# Proline at the Centre: Reading a Nanobody Interface

A proline on an exposed stretch of the target sits where three loops of a nanobody converge. Proline is rigid and greasy and cannot donate a backbone hydrogen bond, so flat, aromatic side chains are natural company for it. The target is a DUF3244 domain-containing protein from Ornithobacterium rhinotracheale, and the binder is a nanobody whose loops CDR1, CDR2 and CDR3 face it. The structures and all the verdicts on binding are computed: presumably reasonable estimates from a structure prediction model, with nothing measured.

Target sequence: MKKNKFPHILGALFFAILLISCKNTVNSQDINMPLVINPEYRIYDTHGERGYEVSFTLKQKSPRPVAIVLNKIKQNLSDNDYQGKSYHFNVITHTKIKDYKIEVYNSTPNGLIYKDKDTYYLQPIFFNLKN

Starting binder sequence: QVQLVESGGGSVQAGGSLRLSCAASGSISSFYMLGWFRQAPGKEREGVAALYTRSGTTYYANSVKGRFTVSLDNAKNTVYLQMNSLKPEDTALYYCAAYGVTKIPLGDRGLFAYWGQGTQVTVSA

In silico complex, binder last:
């Protein structure tokens, strides 16, 4: 399984960041993000495209996440990615499609991104790798 | 400012059990998700287990399901990883992490989690 982060690389910064990070954590209850049920993915590699086939269910339909971060890949979500409360979509890591942009977030952990007003929030999610 | 300190690592024969502890210097209930990760020599760090503090929901890597249990003791400000039926492939440095719900600044510059220094688990055949 490929890991998202190398905290050891940031060991020295780790201590300094820890001393500051408590002040930056959001304590607000204004964001009511739904519980994520069975967050899973598998790796696929077809000729011409590689990526993650992702599935999960939200306990409630609203609010909806606007993006996913999975193994450093950030990808926006659209209405095509869900039916009701159930999400199923591919996160593309390599493609032969011309002009397809793959967005990389090297330091952001796995999770779902929600928009509330003009602010974006990361809900950390443990996505379970399947074979 | 939160410090996480892991303990409970050690050496054990295959089939044995260990319980890891991760004690927090600040309120552990202020975090959204608590997790255990591990890294074997020459391999990438991998997620092992996670616990959401509000719902109590737990998640496990497939390789440890049914053998490992994550739990939280709010009164002791400590998260645990009970590891049963240990296998040599469970040998690794084990870390705990505490994640908040974090505002995403422009670009990739957020502070997302606190990490402990790790505790070694060694499982002999």
């Amino acid at each position: 399984m490929k890991k998202n982060k190398f905290p050891h690389i940031l060991g020295a910064l780790f201590f300094a960041i820890l001393l500051i990070s408590c002040k930056n954590t959001v304590n607000s209850q204004d964001i009511n993000m739904p519980l994520v049920i069975n967050p899973e993915y598998r790796i696929y590699d077809t000729h011409g495209e590689r990526g993650y086939e992702v599935s999960f269910t939200l306990k409630q339909k609203s609010p909806r996440p606007v993006a996913i971060v999975l193994n450093k890949i950030k990808q926006n979500l659209s209405d095509n990615d869900y039916q009701g409360k159930s999400y199923h979509f591919n996160v593309i890591t390599h493609t032969k499609i011309k002009d397809y942009k793959i967005e990389v977030y090297n330091s952001t952990p796995n999770g779902l991104i929600y928009k509330d007003k003009d602010t974006y929030y990361l809900q950390p999610i443990f996505f379970n790798l399947k074979n | 400012q939160v410090q996480l300190v892991e303990s409970g690592g050690g050496s054990v024969q295959a089939g044995g059990s260990l319980r890891l502890s991760c004690a927090a210097s600040g309120s552990i209930s202020s975090f959204y998700m608590l997790g255990w990760f591990r890294q074997a020599p020459g391999k990438e760090r991998e997620g092992v287990a996670a616990l959401y503090t509000r719902s109590g929901t737990t998640y496990y890597a497939n390789s440890v399901k049914g053998r490992f249990t994550v739990s939280l003791d709010n009164a002791k400000n400590t998260v645990y990883l009970q590891m049963n039926s240990l296998k040599p492939e469970d040998t690794a440095l084990y870390y705990c992490a505490a994640y908040g719900v974090t505002k995403i600044p422009l670009g990739d510059r957020g502070l997302f989690a606190y990490w402990g220094q790790g505790t070694q688990v060694t499982v002999s055949a």

Residues are numbered sequentially along each chain. The proline is the target's Pro124. In the starting model, the binder's Tyr32, Met33 and Tyr99 pack against it, and Tyr52 hydrogen-bonds to its backbone. Nearby, CDR3 runs along the target strand holding Tyr120, Tyr121 and Leu122. Each round below tests substitutions on the best design so far.

## Y52N, S55D and Y114L

Round 1 changes the starting design at two CDR2 positions, Y52N and S55D, and one CDR3 position, Y114L. Does the modelled interaction get stronger or weaker?

Result: Much weaker, by prediction, so the starting design stays the best so far.

Tyr52 had hydrogen-bonded through its side chain to the backbone of the target's Pro124 and Phe126. Ser55 only grazed Leu35, and Tyr114 had no lasting target contact. The model cannot place the new side chains reliably. Losing tyrosine's hydroxyl and ring at 52 may contribute, but the three substitutions cannot be separated.

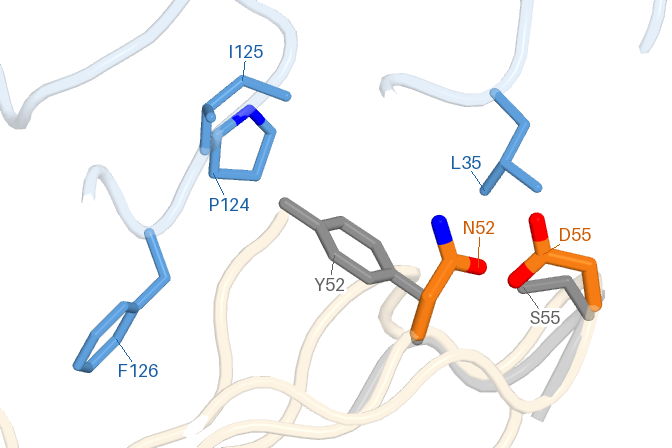
Y52N and S55D laid onto the earlier design's pose, near target residues Leu35, Pro124, Ile125 and Phe126; old side chains are gray, new ones orange and target residues blue. Only one of the repeated predictions is pictured each time, with dashes for its possible hydrogen bonds; the text counts only contacts that most of the models share.

## Y59F, T102W and D108T

Round 2 returns to the starting design and combines Y59F in CDR2 with T102W and D108T in CDR3. What happens to predicted affinity?

Result: It falls plainly, and nothing is carried forward.

Tyr59 had packed on the target's Pro39 and Phe126 while its side chain bonded to the backbone of Val36. Thr102 paired backbone to backbone with Leu122, and Asp108 hydrogen-bonded around Asn106, Ser107 and Thr108. The variant's contacts are too uncertain to read. Phenylalanine keeps the ring but cannot make tyrosine's hydroxyl bond, a plausible part of the loss; the shares of the other two are unknown.

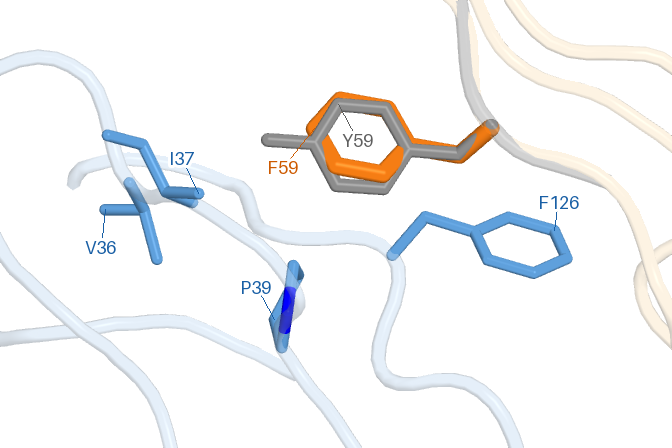
Y59F laid onto the earlier design's pose, with target residues Val36, Ile37, Pro39 and Phe126.

## T57I

Round 3 makes one substitution in CDR2 of the starting design, T57I. Does a greasier side chain alter predicted binding?

Result: Hardly at all; the prediction is about level, and the best design so far is unchanged.

Thr57 had merely brushed the target's Leu35, whereas Ile57 packs against it. Two hydrocarbon side chains suit each other, but this extra contact seems too small to shift the overall prediction by itself.

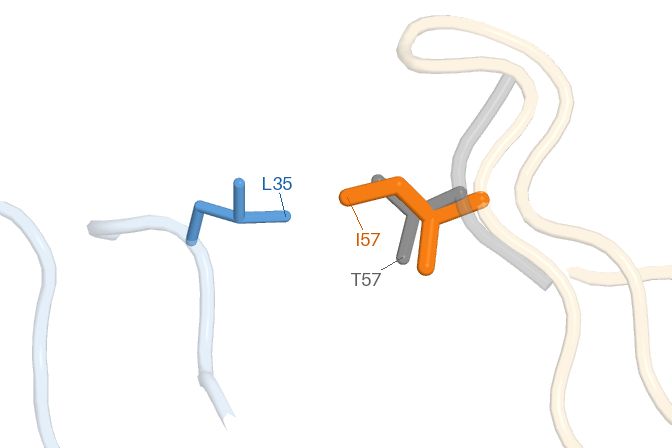
T57I beside the target's Leu35.

## K103Y, D108H and F112L

Round 4 makes three CDR3 substitutions in the starting design: K103Y, D108H and F112L. Is the loop predicted to hold on better or worse?

Result: The set is predicted to weaken binding severely, and it is dropped.

Lys103 had lain along the target's Thr119 and Tyr121, Asp108 had made its hydrogen bonds around Ser107 and Thr108, and Phe112 had packed on Thr108, Pro109 and Leu122. None of the replacements gets a dependable placement. Leucine lacks the broad ring that covered Pro109, which may matter, but the blame cannot be divided among the three.

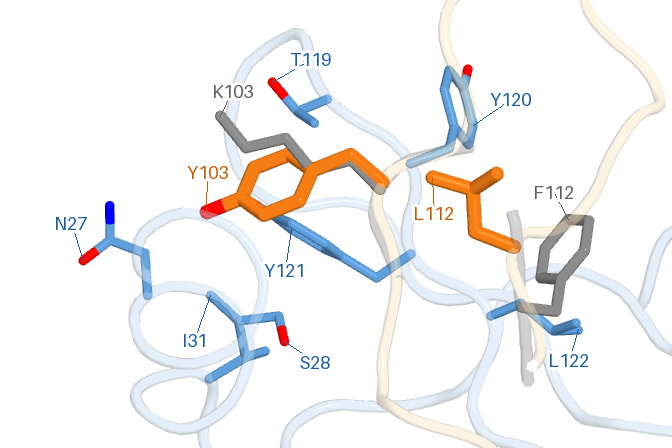
K103Y and F112L, with target residues including Thr119, Tyr120, Tyr121 and Leu122.

## F112Y

Round 5 adds a single hydroxyl to the starting design's CDR3 through F112Y. Which way does predicted affinity move?

Result: Predicted affinity rises plainly, and Tyr112 becomes part of the best design so far.

The old and new side chains pack on the same target residues: Thr108, Pro109 and Leu122. The ring is therefore preserved, but the contact list does not explain the gain. The added hydroxyl may simply suit a site that mixes polar and greasy surface.

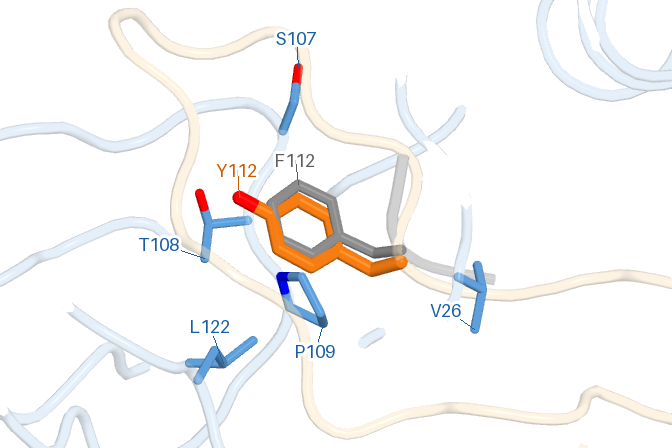
F112Y, with target residues Val26, Ser107, Thr108, Pro109 and Leu122.

## V101S

Round 6 takes the design carrying Tyr112 and makes V101S in CDR3. Can a small polar side chain serve here?

Result: Not according to the model, which expects a steep loss of affinity; Val101 stays.

Val101 had packed on the target's Met33 and Tyr121. With serine, no trustworthy arrangement emerges. Serine is smaller and more polar, so it probably offers too little greasy surface to these two partners.

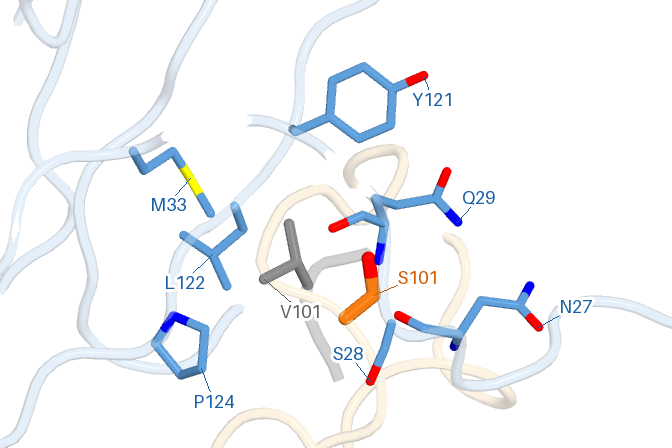
V101S laid onto the earlier design's pose, with target residues including Met33, Tyr121, Leu122 and Pro124.

## A113S

Round 7 makes A113S, near the end of CDR3, in the best design so far. Does one added hydroxyl matter?

Result: Yes; the modelled interaction gets plainly weaker, and Ala113 is retained.

Neither alanine nor serine makes a steady contact with the target, yet the whole pose shifts. The binder's Arg54 newly packs on the target's Gln29, while Asp108 loses its hydrogen bond to Thr108. The effect looks indirect, and these contacts do not settle its cause.

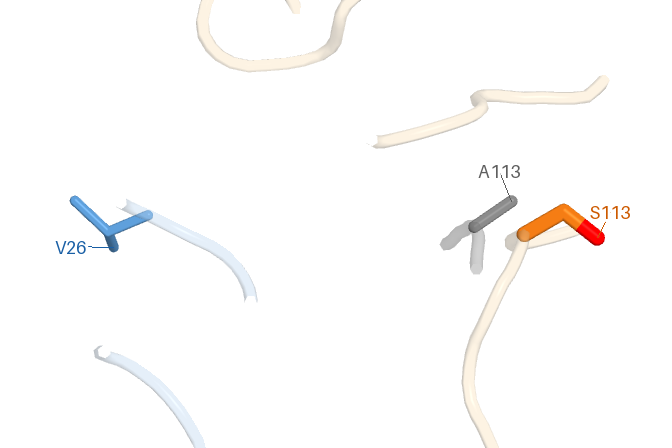
A113S near the target's Val26.

## T102L

Round 8 makes T102L in CDR3 of the best design so far. Thr102 meets the target through its backbone, so is its side chain free to change?

Result: Apparently not, since predicted affinity falls sharply and the substitution is rejected.

Thr102 had paired backbone to backbone with the target's Leu122. Leucine could in principle keep that bond, but the model no longer gives a clear pose. Its bulkier, greasier side chain may fit poorly where threonine sat.

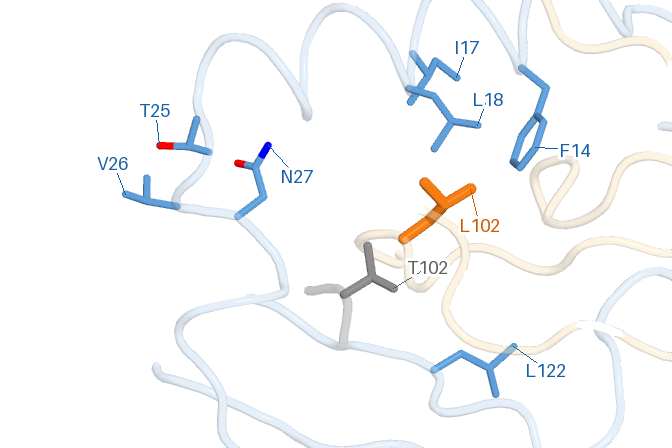
T102L, with target residues including Val26, Asn27 and Leu122.

## Y114H

Round 9 makes Y114H, late in CDR3, in the best design so far. Will a residue without steady target contact tolerate the swap?

Result: The model says no: binding is predicted to weaken drastically, and Tyr114 remains.

Tyr114 had no lasting contact to lose, and His114 has no reliable placement. The target contacts therefore give no explanation. One possibility is that the large tyrosine ring helps support the loop from within the binder.

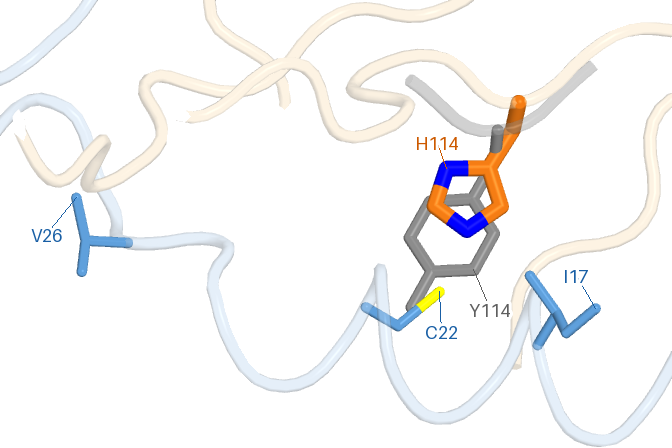
Y114H, with target residues Ile17, Cys22 and Val26.

## Y52F, R109K and Y112M

Round 10 combines Y52F in CDR2 with R109K and Y112M in CDR3, again on the best design so far. Do these fairly conservative swaps preserve predicted binding?

Result: No, the modelled interaction becomes far weaker, and all three are discarded.

Tyr52 had bonded to the backbone of the target's Pro124 and Phe126, Tyr112 had packed on Thr108, Pro109 and Leu122, and Arg109 had no steady contact. The new contacts cannot be read with confidence. Phe52 lacks the hydroxyl and Met112 lacks the ring, so either could contribute, but neither is tested alone.

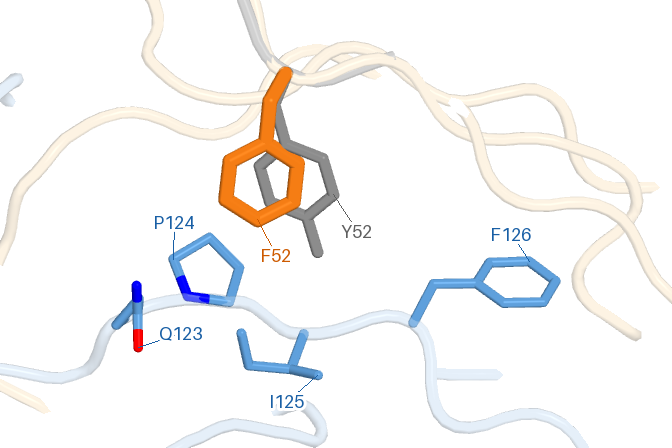
Y52F laid onto the earlier design's pose, with target residues Gln123, Pro124, Ile125 and Phe126.

## V101I

Round 11 lengthens a CDR3 side chain of the best design so far through V101I. Does the extra carbon help or crowd?

Result: It is predicted to strengthen binding plainly, so Ile101 joins Tyr112 in the best design so far.

Isoleucine packs on the same target residues as valine, Met33 and Tyr121. Elsewhere, Tyr52 loses its bond to the backbone of Pro124, and Asp108 loses its bond to Thr108. The larger greasy surface probably outweighs those losses.

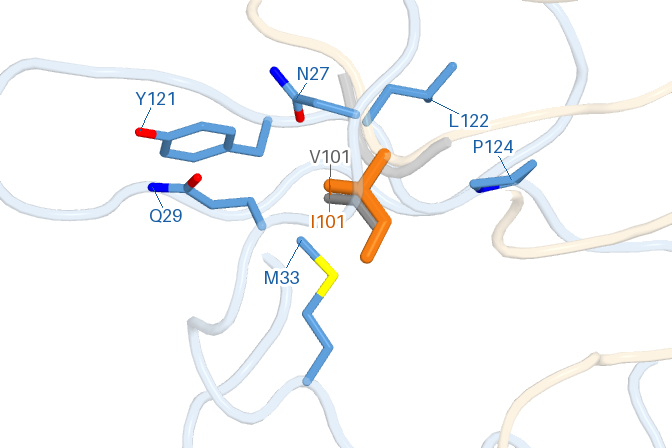
V101I, with target residues including Met33, Tyr121, Leu122 and Pro124.

## S30Q, Y52W and G100M

Round 12 places S30Q in CDR1, Y52W in CDR2 and G100M in CDR3 of the best design so far. Do three larger side chains improve the predicted fit?

Result: Predicted affinity drops heavily, and the set is not kept.

Ser30 had no steady contact, Tyr52 bonded to the backbone of the target's Phe126, and Gly100 lightly touched Leu122 and Pro124. The variant has no dependable pose. Tryptophan is aromatic but lacks tyrosine's hydroxyl, which may count against it; the combination hides each share.

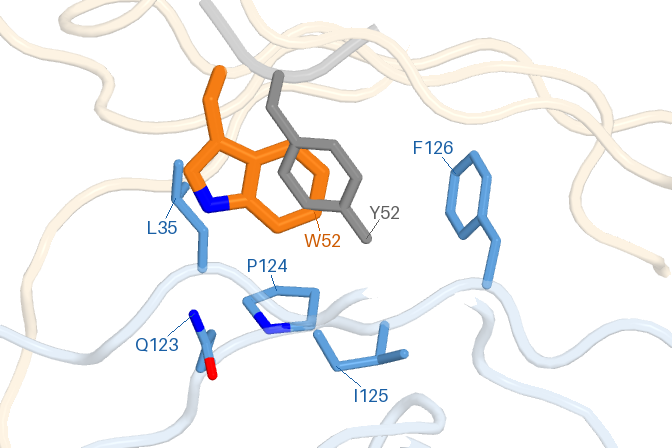
Y52W, with target residues including Leu35, Pro124, Ile125 and Phe126.

## I101P

Round 13 makes I101P in CDR3 of the best design so far. Can proline replace isoleucine?

Result: The model predicts a very large loss of affinity, and Ile101 stays.

Pro101 still packs on the target's Tyr121 but loses Met33, and the pose shifts. Tyr32 gives up its hydrogen bond to Gln123 and its packing on Gln123 and Pro124, moving to Tyr121. New packing by Asn62 on Asn128 and Leu111 on Leu122 does not compensate. Proline's rigidity is a likely cause.

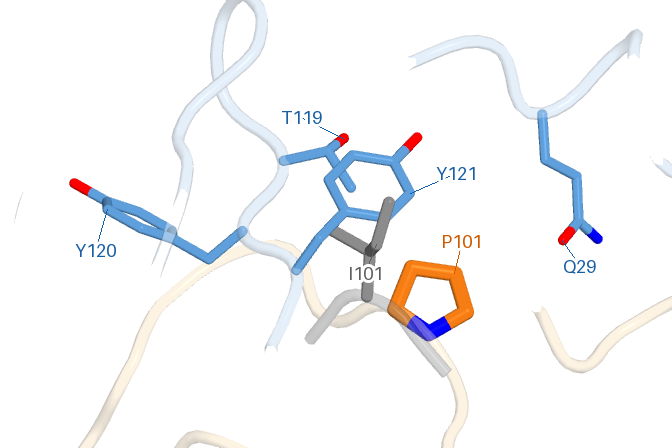
I101P, with the old binder laid onto the new pose and target residues Gln29, Thr119, Tyr120 and Tyr121.

## T57I, G100R and R109N

Round 14 brings T57I back in CDR2, together with G100R and R109N in CDR3, on the best design so far. What does the combination do?

Result: Predicted affinity rises plainly, and all three substitutions are carried forward.

Ile57 again packs on the target's Leu35, which threonine only skimmed. Arg100 makes the same light contact with Leu122 and Pro124 as glycine did, while Asn109 gives up a faint touch on Asn24. The greasy pairing at 57 may help, but T57I alone was neutral in an earlier background, so the gain belongs to the set.

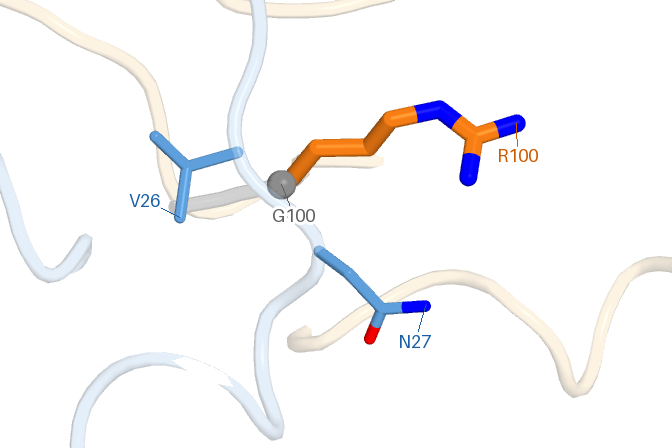
G100R, with target residues Val26 and Asn27.

## I101K, T102E and I104R

Round 15 makes I101K, T102E and I104R in CDR3 of the best design so far. How does the strand-facing loop take three charged side chains?

Result: Badly, in the model's estimate: binding is predicted to weaken greatly, and the set is refused.

Ile101 had packed on the target's Ser28, Met33 and Tyr121, and Ile104 on Ile113, Tyr121 and Leu122. Thr102 and Ile104 also paired through their backbones with Leu122 and Tyr120. No credible replacement contacts appear. Charge probably sits poorly against these greasy surfaces, though the three effects are not separated.

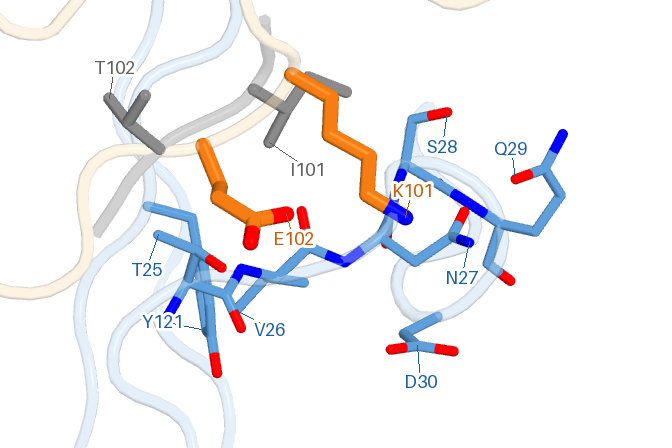
I101K and T102E laid onto the earlier design's pose, with target residues including Ser28, Gln29, Asp30 and Tyr121.

## The design that remains

The overall best is the round 14 design, which carries T57I, G100R, V101I, R109N and F112Y. It is predicted to bind far more strongly than the start.

Final binder sequence: QVQLVESGGGSVQAGGSLRLSCAASGSISSFYMLGWFRQAPGKEREGVAALYTRSGITYYANSVKGRFTVSLDNAKNTVYLQMNSLKPEDTALYYCAAYRITKIPLGDNGLYAYWGQGTQVTVSA

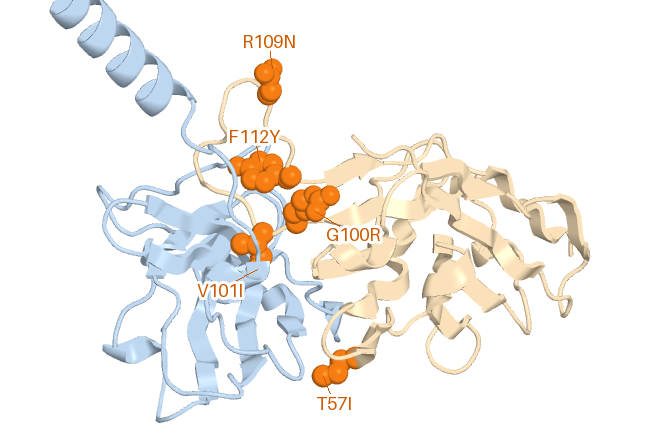
The whole final complex, with the target pale blue, the binder pale orange and the side chains that differ from the start shown as orange spheres.

## What this target wants from a binder

The predictions favor a greasy, branched side chain at 101, against the target's Met33 and Tyr121: isoleucine beats valine, while serine and proline fail. At 112, against Pro109 and Leu122, they favor an aromatic ring, tyrosine above phenylalanine; leucine and methionine appeared only in failing sets.

Threonine is the safest choice at 102, where the backbone pairs with Leu122 and leucine alone was costly. Ile104 pairs beside it and packs on the strand; its one replacement, arginine, failed in company. Tyrosine is favored at 52 and 59, where ring and hydroxyl both find uses, though every change there came in a set. Isoleucine at 57 is acceptable and perhaps helpful beside Leu35.

Tyr32, Met33 and Tyr99 gather around Pro124 in the final model but were never varied, so their importance is inferred from contacts alone. Ala113 and Tyr114 deserve caution too: each single change there was predicted to hurt, despite no steady target contact. Above all, the predictions advise against small polar residues or proline at 101, and give reason to doubt charge along the strand-facing stretch from 101 to 104, except for the original Lys103, which lies along Thr119 and Tyr121.